Mutating a minibinder against methionine tRNA cytidine acetyltransferase

The target was methionine tRNA cytidine acetyltransferase from Salmonella enterica I.

Target sequence (possibly one domain): MLATATGEPQPEQAAILSRLREMPPGVATVIAPRGRGKSALAGQFISRMAGTAIVTAPAKTATDILAAFAGERFCFMAPDALLASGARADWLVVDEAAAIPAPLLLQLVSRFPRILLTTTVQGYEGTGRGFFT

Starting binder sequence: DDDDEDLLKKLKKPDNFLKYFTEALYYLKKSKDKDSEIYKKYKKIFKKYYENFLKPDDDEDISAFNKKNFLKVLEEFYKLGKKIKKKKKKKKKK

Modelled complex:
Amino acid sequence: MLATATGEPQPEQAAILSRLREMPPGVATVIAPRGRGKSALAGQFISRMAGTAIVTAPAKTATDILAAFAGERFCFMAPDALLASGARADWLVVDEAAAIPAPLLLQLVSRFPRILLTTTVQGYEGTGRGFFT
Amino acid sequence: DDDDEDLLKKLKKPDNFLKYFTEALYYLKKSKDKDSEIYKKYKKIFKKYYENFLKPDDDEDISAFNKKNFLKVLEEFYKLGKKIKKKKKKKKKK
């Protein structure tokens, strides 16, 4: 189990959190099969990170797990509202990033120095055969 | 094979590029067959841009790119999808 309900990171998650803390400006992706705790990891990062974060996702309800782990530091804005507002933060955290329209996501990525994306790999898509033959 | 038309349709849809990026990157990290044509194609796309990446250990599920490299990898997937579609049309003419 990558994450627990108590918010304590497992050893694999602690290593990932350490790498995120040291990351220079850019885009980080956390890629794992469904049910592997990606949203919990993102929330744990927010709860422990220095600076500020804004969370976005295709819908606020998609962030319930992330919000539970981020706790009082959780700050959500819908993607189009975020883009229109001009809000800034040290990190943009995008939960379920693959479900956001790419043009909107790319504009958001341009707005922030550091971006964390969570995405899910489906079973047979993880074999690489999804768009090659 | 039989899925080529569905794959090309997915590559044309802007909303699917991040899914294909995700699949390709995960496959490169987890593949047991590093001699496959699929592995070689993905490696070619990412190889230039890995030199600027925060490279995780083999058992970590994180990768990082500067923004320019992130966008260039996405563009390479678009270009590759166009090449696959072009090859499919030539094969059908036989």

All structures and binding effects described here were predicted by computation, and none was measured.

Step 1 made L18F and T22W in the binder's second helix and S63N in its strand, and predicted affinity was lower. Binder T22 had hydrogen-bonded to target T119, whereas W22 lost that bond and spread onto target T29, A98 and L117. Binder residue 18 moved from target A97 and A98 to A102 and L105, while N63 kept the backbone pairing with target T29. The whole binder shifted, perhaps to accommodate the larger rings.

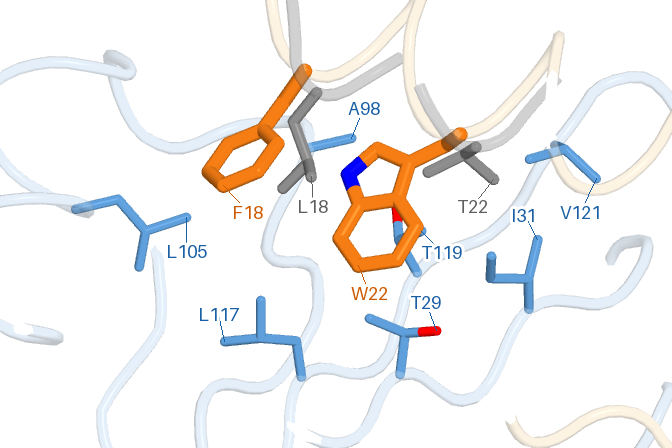
T22W and L18F, old side chains gray and new ones orange, with target residues including I31, A98, L105 and T119 in blue. In every panel, a dashed line is a polar contact in that particular model; the text goes by what most predictions agree on, which may be fewer bonds.

Step 2 combined I38V in helix 3, F65Q in the strand and I84L in helix 4, a set predicted to be very harmful. Binder I38 and I84 had both rested on target F132, and F65 had paired with the backbone of target V27. The variant could not be placed reliably, so a poorer fit around F132 is only a guess.

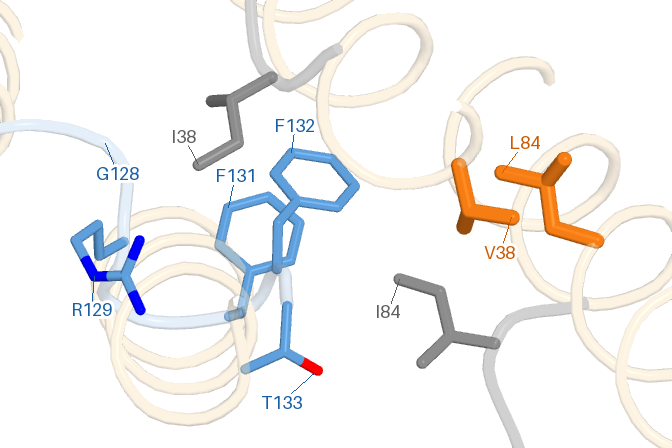
I84L and I38V laid onto the earlier pose, near target F131, F132 and T133.

With Y20W, T22K and I38Q in step 3, predicted affinity was far lower, and no credible binding mode emerged. Binder Y20 had touched target F131, T22 had touched target I31 and T119, and I38 had touched target F132. Lysine and glutamine may have been too polar for these largely hydrophobic partners.

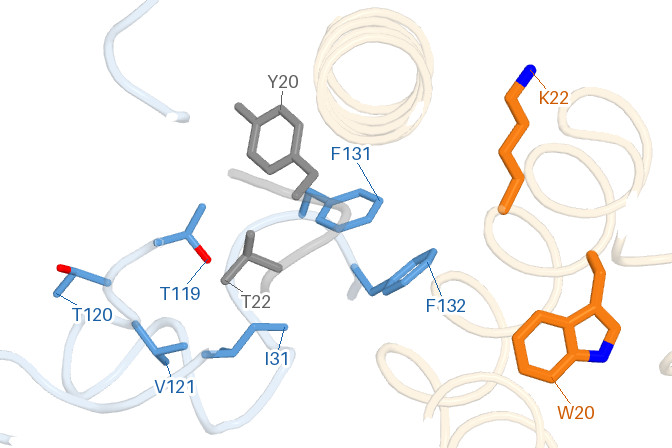
T22K and Y20W on the earlier pose, with target I31, T119, F131 and F132.

Step 4 paired the loop mutation D15A with I38F and was predicted to be strongly harmful. Binder D15 had only grazed target A98. A ring at position 38 might have crowded target F132, but the variant's placement was too uncertain to tell.

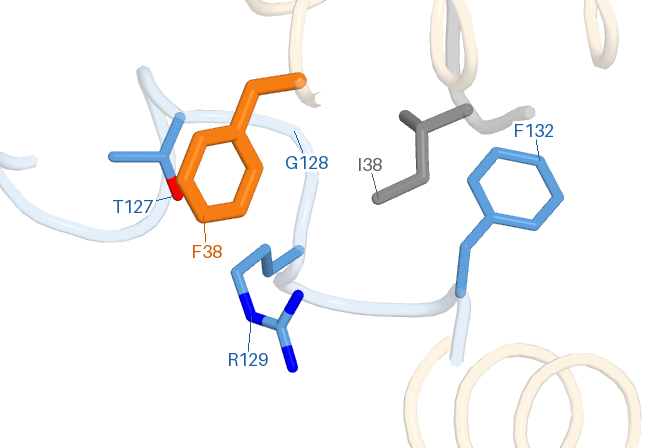
I38F overlaid on the earlier pose, beside target G128, R129 and F132.

Step 5 introduced T22N and Y26L in helix 2 and E60R just before the strand, giving much lower predicted affinity. Binder Y26 had covered target I31, P33, V121 and G126, and E60 had formed a salt bridge with target R19. Arginine could have turned that attraction into repulsion, although there was no dependable complex to check.

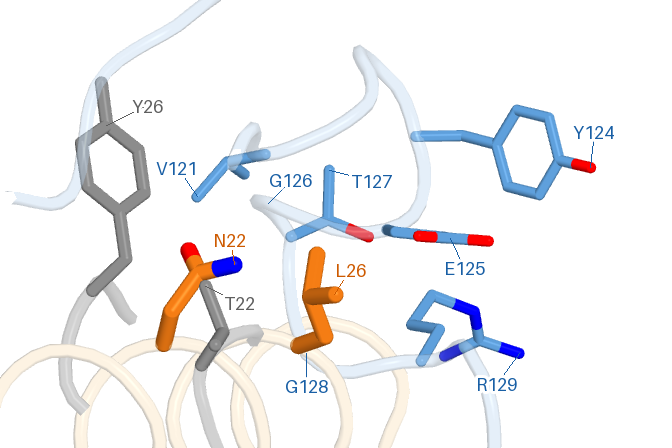
T22N and Y26L on the earlier pose, with target V121, Y124 and G126.

In step 6, I62V in the strand and K67A and L80E in helix 4 were predicted to be very harmful, leaving the binder's position unresolved. Binder I62 had sat against target I16, L20, A28 and V30. Binder K67 had hydrogen-bonded to the backbone of target V109, S110 and F112 at the end of a helix, which an alanine side chain cannot do. L80E put a charge where leucine had met target F132, another plausible cost.

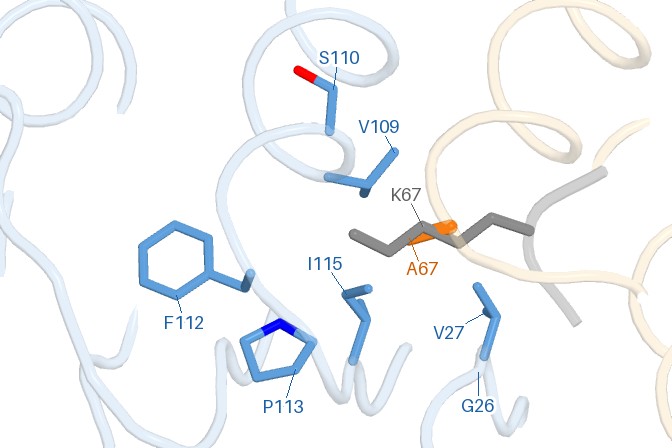
K67A with target V109, S110, F112 and P113.

Step 7 applied T22A, Y26W and I62V to the still unchanged starting design, and predicted affinity was higher. Binder A22 stayed against target I31 and T119 without the hydrogen bond, W26 exchanged target G126 for A32, and V62 retained target I16 and V30. Binder E23 also gained a hydrogen bond to the backbone of target Q122. A small residue one turn from a broad ring may have seated helix 2 better, though no mutation was tested alone. This design became the incumbent.

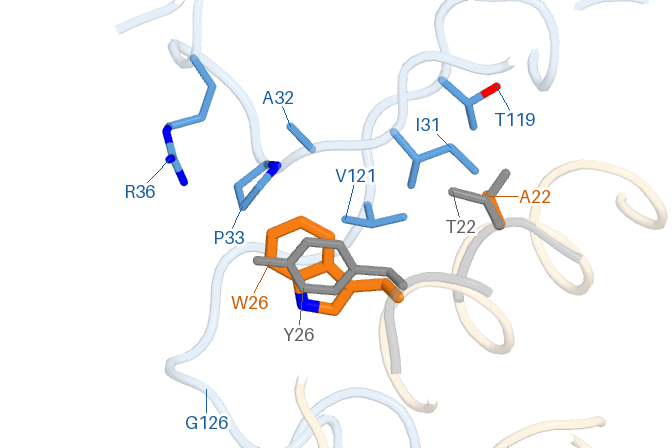
Y26W and T22A with target I31, A32, P33, T119 and V121.

Step 8 tried L7I in helix 1, K30N in helix 2 and F65D, and predicted affinity fell far below the incumbent's. Binder L7 had no stable contact by then, K30 had touched target G126, and F65 had paired with target V27. No reliable complex was obtained. Aspartate is a poor strand former and may have undermined that pairing.

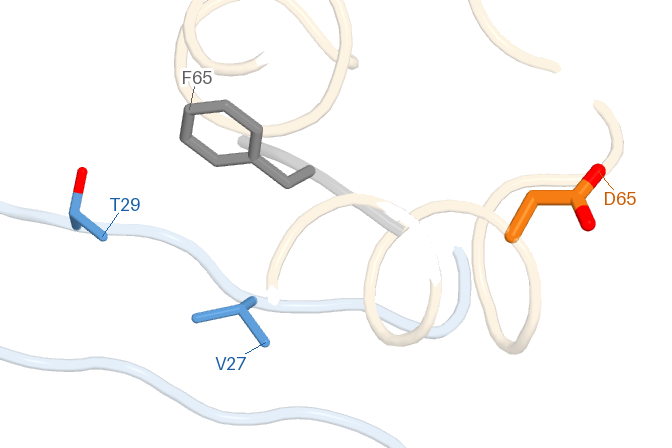
F65D laid onto the earlier pose, beside target V27 and T29.

L7R, I38K and the helix 4 mutation F70V, in step 9, were predicted to be severely harmful. Binder F70 had lain against target V27 and L117, which valine might not reach, and I38K brought a charge to the position facing target F132. Both explanations are tentative, since the variant found no convincing position.

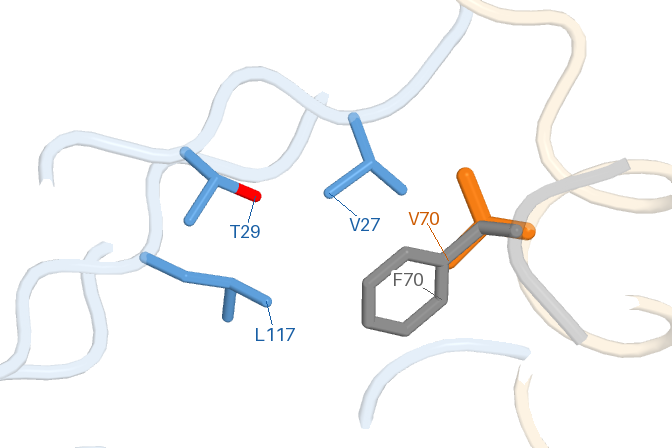
F70V with target V27, T29 and L117.

Step 10 made E60I and D61L at the start of the strand and G81K in helix 4, which together were predicted to be helpful. In the incumbent, E60 merely brushed target I31, whereas I60 lay against target A32, R36 and G37. Binder L61 kept the backbone bond to target I31, K81 reached target F131 where glycine had made no lasting contact, and K88 gained a bond to the backbone of target T133. The added packing probably contributed, and all three mutations were carried forward.

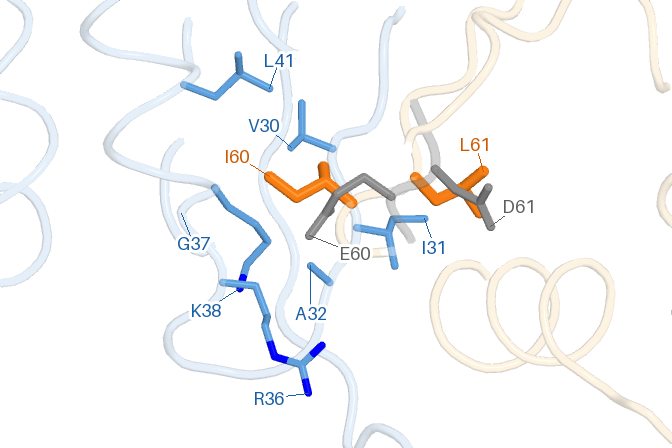
E60I and D61L with target I31, A32, R36 and G37.

Step 11, K41L in helix 3 with D59N in a loop, was predicted to be harmless but no improvement. Binder L41 touched target F132 as the lysine had, while N59 gave up a salt bridge with target R36. That bridge was perhaps worth little, or the leucine offset its loss. The incumbent stayed.

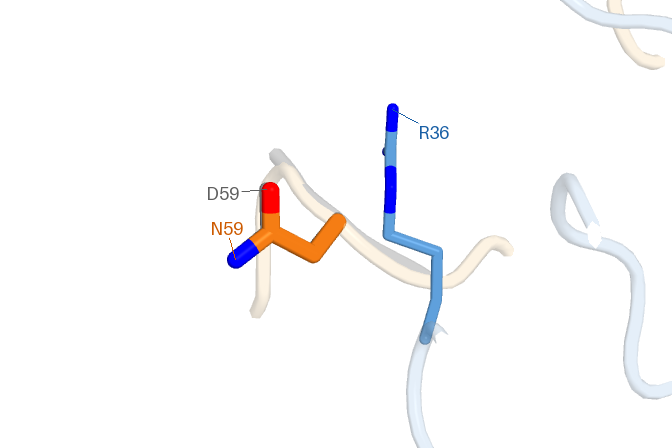
D59N beside target R36.

Step 12 brought L25F in helix 2 together with L61E and F70M, and predicted affinity was much lower. Binder F25 still touched target I31 and E61 still paired with its backbone, but M70 held target V27 without reaching L117. Binder K88 also lost its bond to target T133. Thinner packing at 70 or the returning charge at 61 could have been responsible.

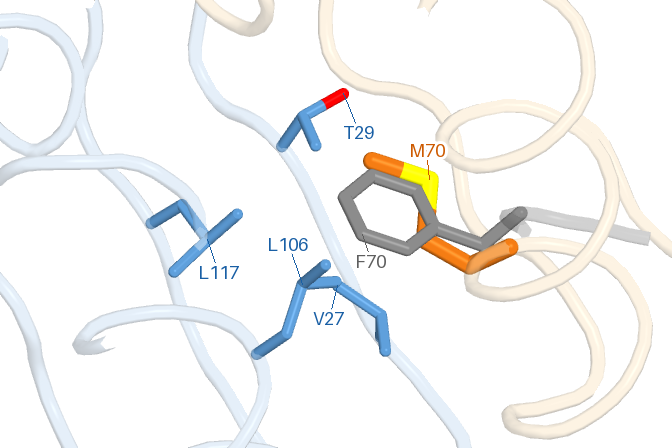
F70M with target V27, T29, L106 and L117.

Y20V and F70Y, in step 13, were predicted to be harmful. Binder residue 20 switched from target F131 to F132, Y70 lost target L117 as methionine had, and K88 again lost its bond to target T133. A hydroxyl may be unwelcome in the hydrophobic site around position 70, though the mutations' effects could not be separated.

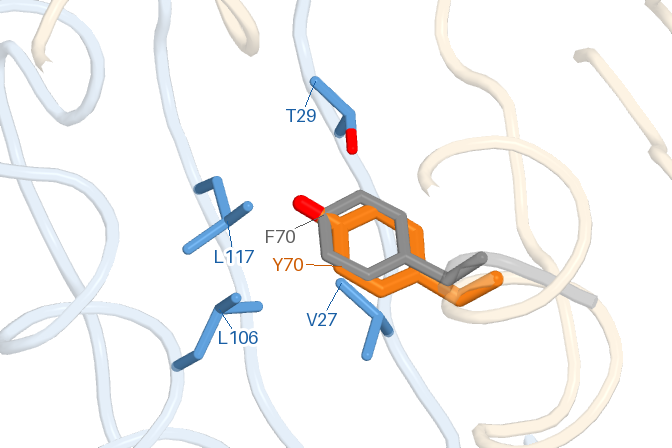
F70Y with target V27, T29, L106 and L117.

Step 14 made W26V and Y27N in helix 2 and K88T in helix 4, leaving predicted affinity about the same. Binder V26 kept only target V121 among the tryptophan's partners, and T88 lost the bond to target T133. Meanwhile binder N27, E23 and Y42 all gained contact with target F131, which may have compensated. The large ring was apparently dispensable in this setting, but the mutations were not kept.

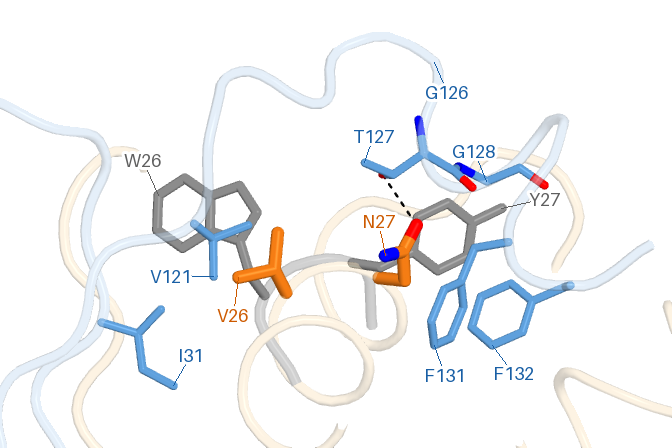
W26V and Y27N with target I31, V121, G128 and F131.

In step 15, S36N in a loop and S63T in the strand gave higher predicted affinity. Binder residue 36 had no regular target contact before or after, and T63 made the same backbone bond to target T29 as serine, so their own contacts do not explain the gain. Threonine's preference for strands may have steadied the pairing. Elsewhere, binder E23, A24 and Y27 settled onto target F131, while Y42 left target F132. This became the incumbent.

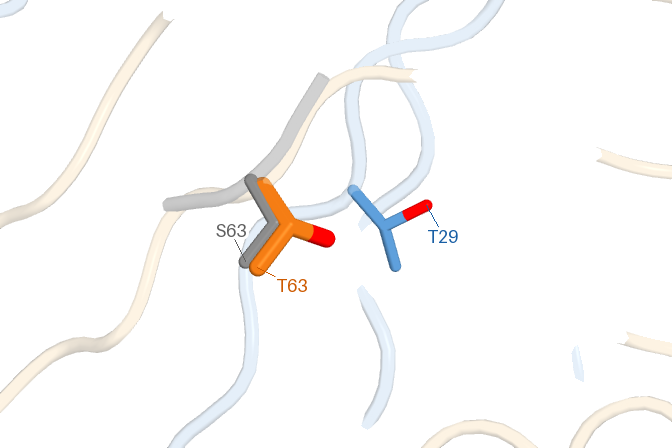
S63T beside target T29.

Step 16 combined D2E in helix 1 with the loop mutations K55P and P56L, and was predicted to be harmless, with no gain. Binder P55 lay against target I16 and R19, while L56 lost the I16 contact that P56 had made, so one proline seemed to substitute for the other. Binder residue 2 remained uninvolved, and the incumbent was retained.

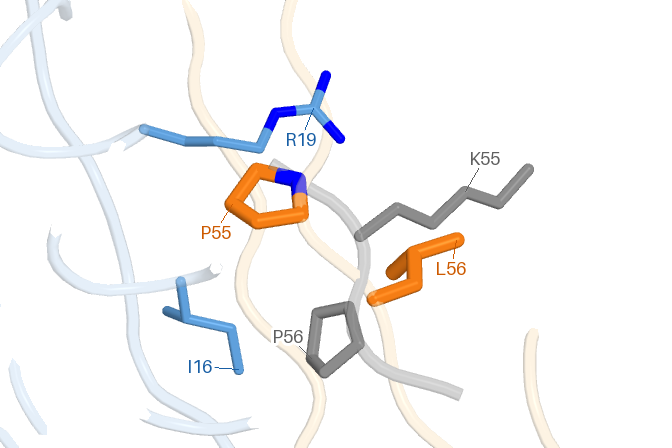
K55P and P56L with target I16 and R19.

Step 17 made K12A in helix 1, F17A in helix 2 and K88E, and predicted affinity was lower. Binder A17 lost the ring's contact with target A102. Binder K88, which by then touched target F132 and bonded to its backbone, gave way to a glutamate that did neither. Either loss could account for the drop, while position 12 had no stable contact in either form.

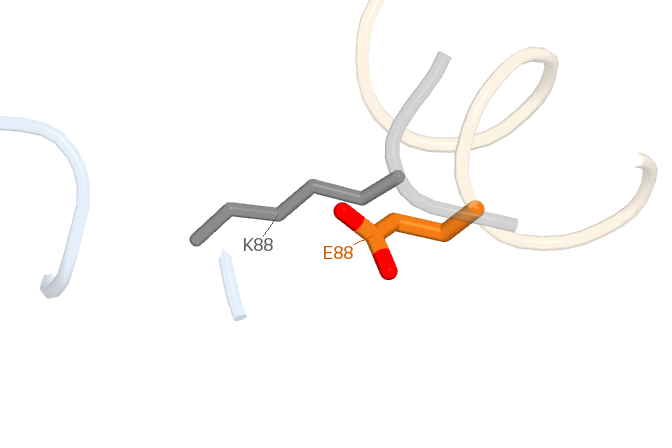
K88E, with the old binder laid onto the new pose and no target residue near enough to draw.

L11Q in helix 1 and A22S, in step 18, were predicted to be harmful. Binder Q11 lost leucine's contact with target P103, F17 left target A102, and A24 and Y27 left target F131. Binder S22 restored a hydrogen bond to target T119, but this apparently did not make up for the lost nonpolar packing.

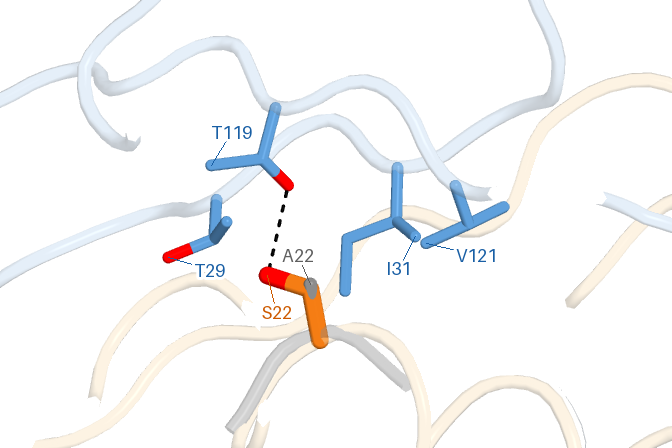
A22S with target T29, I31, T119 and V121.

Step 19 combined K12A and W26Y with A64I in the strand, and predicted affinity was far lower. Binder Y26 traded target A32 and Y124 for G123, I64 added target M23 to its contact with A28, and A12 met target P103. The binder shifted, F17 leaving target A102 and A24 and Y27 leaving target F131. Since valine had been tolerated at 26, the bulk at 64 may have mattered more than the loss of tryptophan.

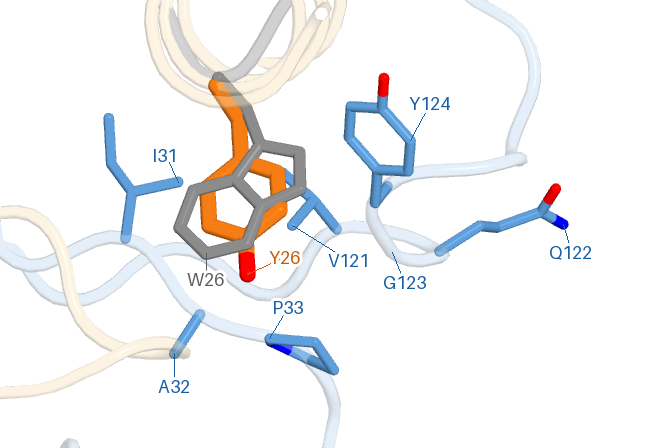
W26Y with target I31, A32, P33, V121, G123 and Y124.

The best design overall was the incumbent from step 15, with far higher predicted affinity than the start. It carried T22A, Y26W, S36N, E60I, D61L, I62V, S63T and G81K.

Final binder sequence: DDDDEDLLKKLKKPDNFLKYFAEALWYLKKSKDKDNEIYKKYKKIFKKYYENFLKPDDDILVTAFNKKNFLKVLEEFYKLKKKIKKKKKKKKKK

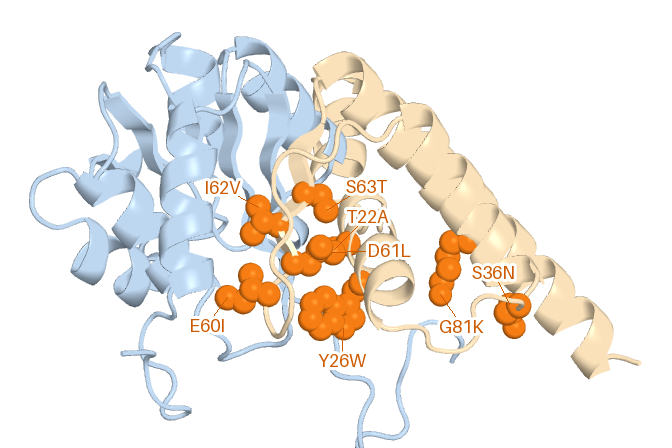
The final complex, with the target pale blue, the binder pale orange and side chains that differ from the start as orange spheres.

The predictions favored a binder that paired residues 61 to 65 with the target strand at V27, T29 and I31 and surrounded it with nonpolar packing. The preferred binder residues there were hydrophobic I60, L61 and V62, strand-forming T63 and small A64. In helix 2, they favored a small nonpolar residue at 22 against target I31 and T119, and tryptophan at 26 against target P33 and V121, although valine was tolerated in one combination.

Around this core, the favored design kept binder F70 on target V27 and L117, K67 bonded to the target backbone near V109, and L11 and F17 on target P103 and A102. Binder Y27, I38, Y42, K81 and K88 gathered around target F131 and F132. Because mutations always came in groups, the cautions are provisional: the predictions disfavored bulky or polar replacements at 22, polar residues at 11 and 65, glutamate at 61, 80 or 88, and any tested replacement of I38, K67 or F70.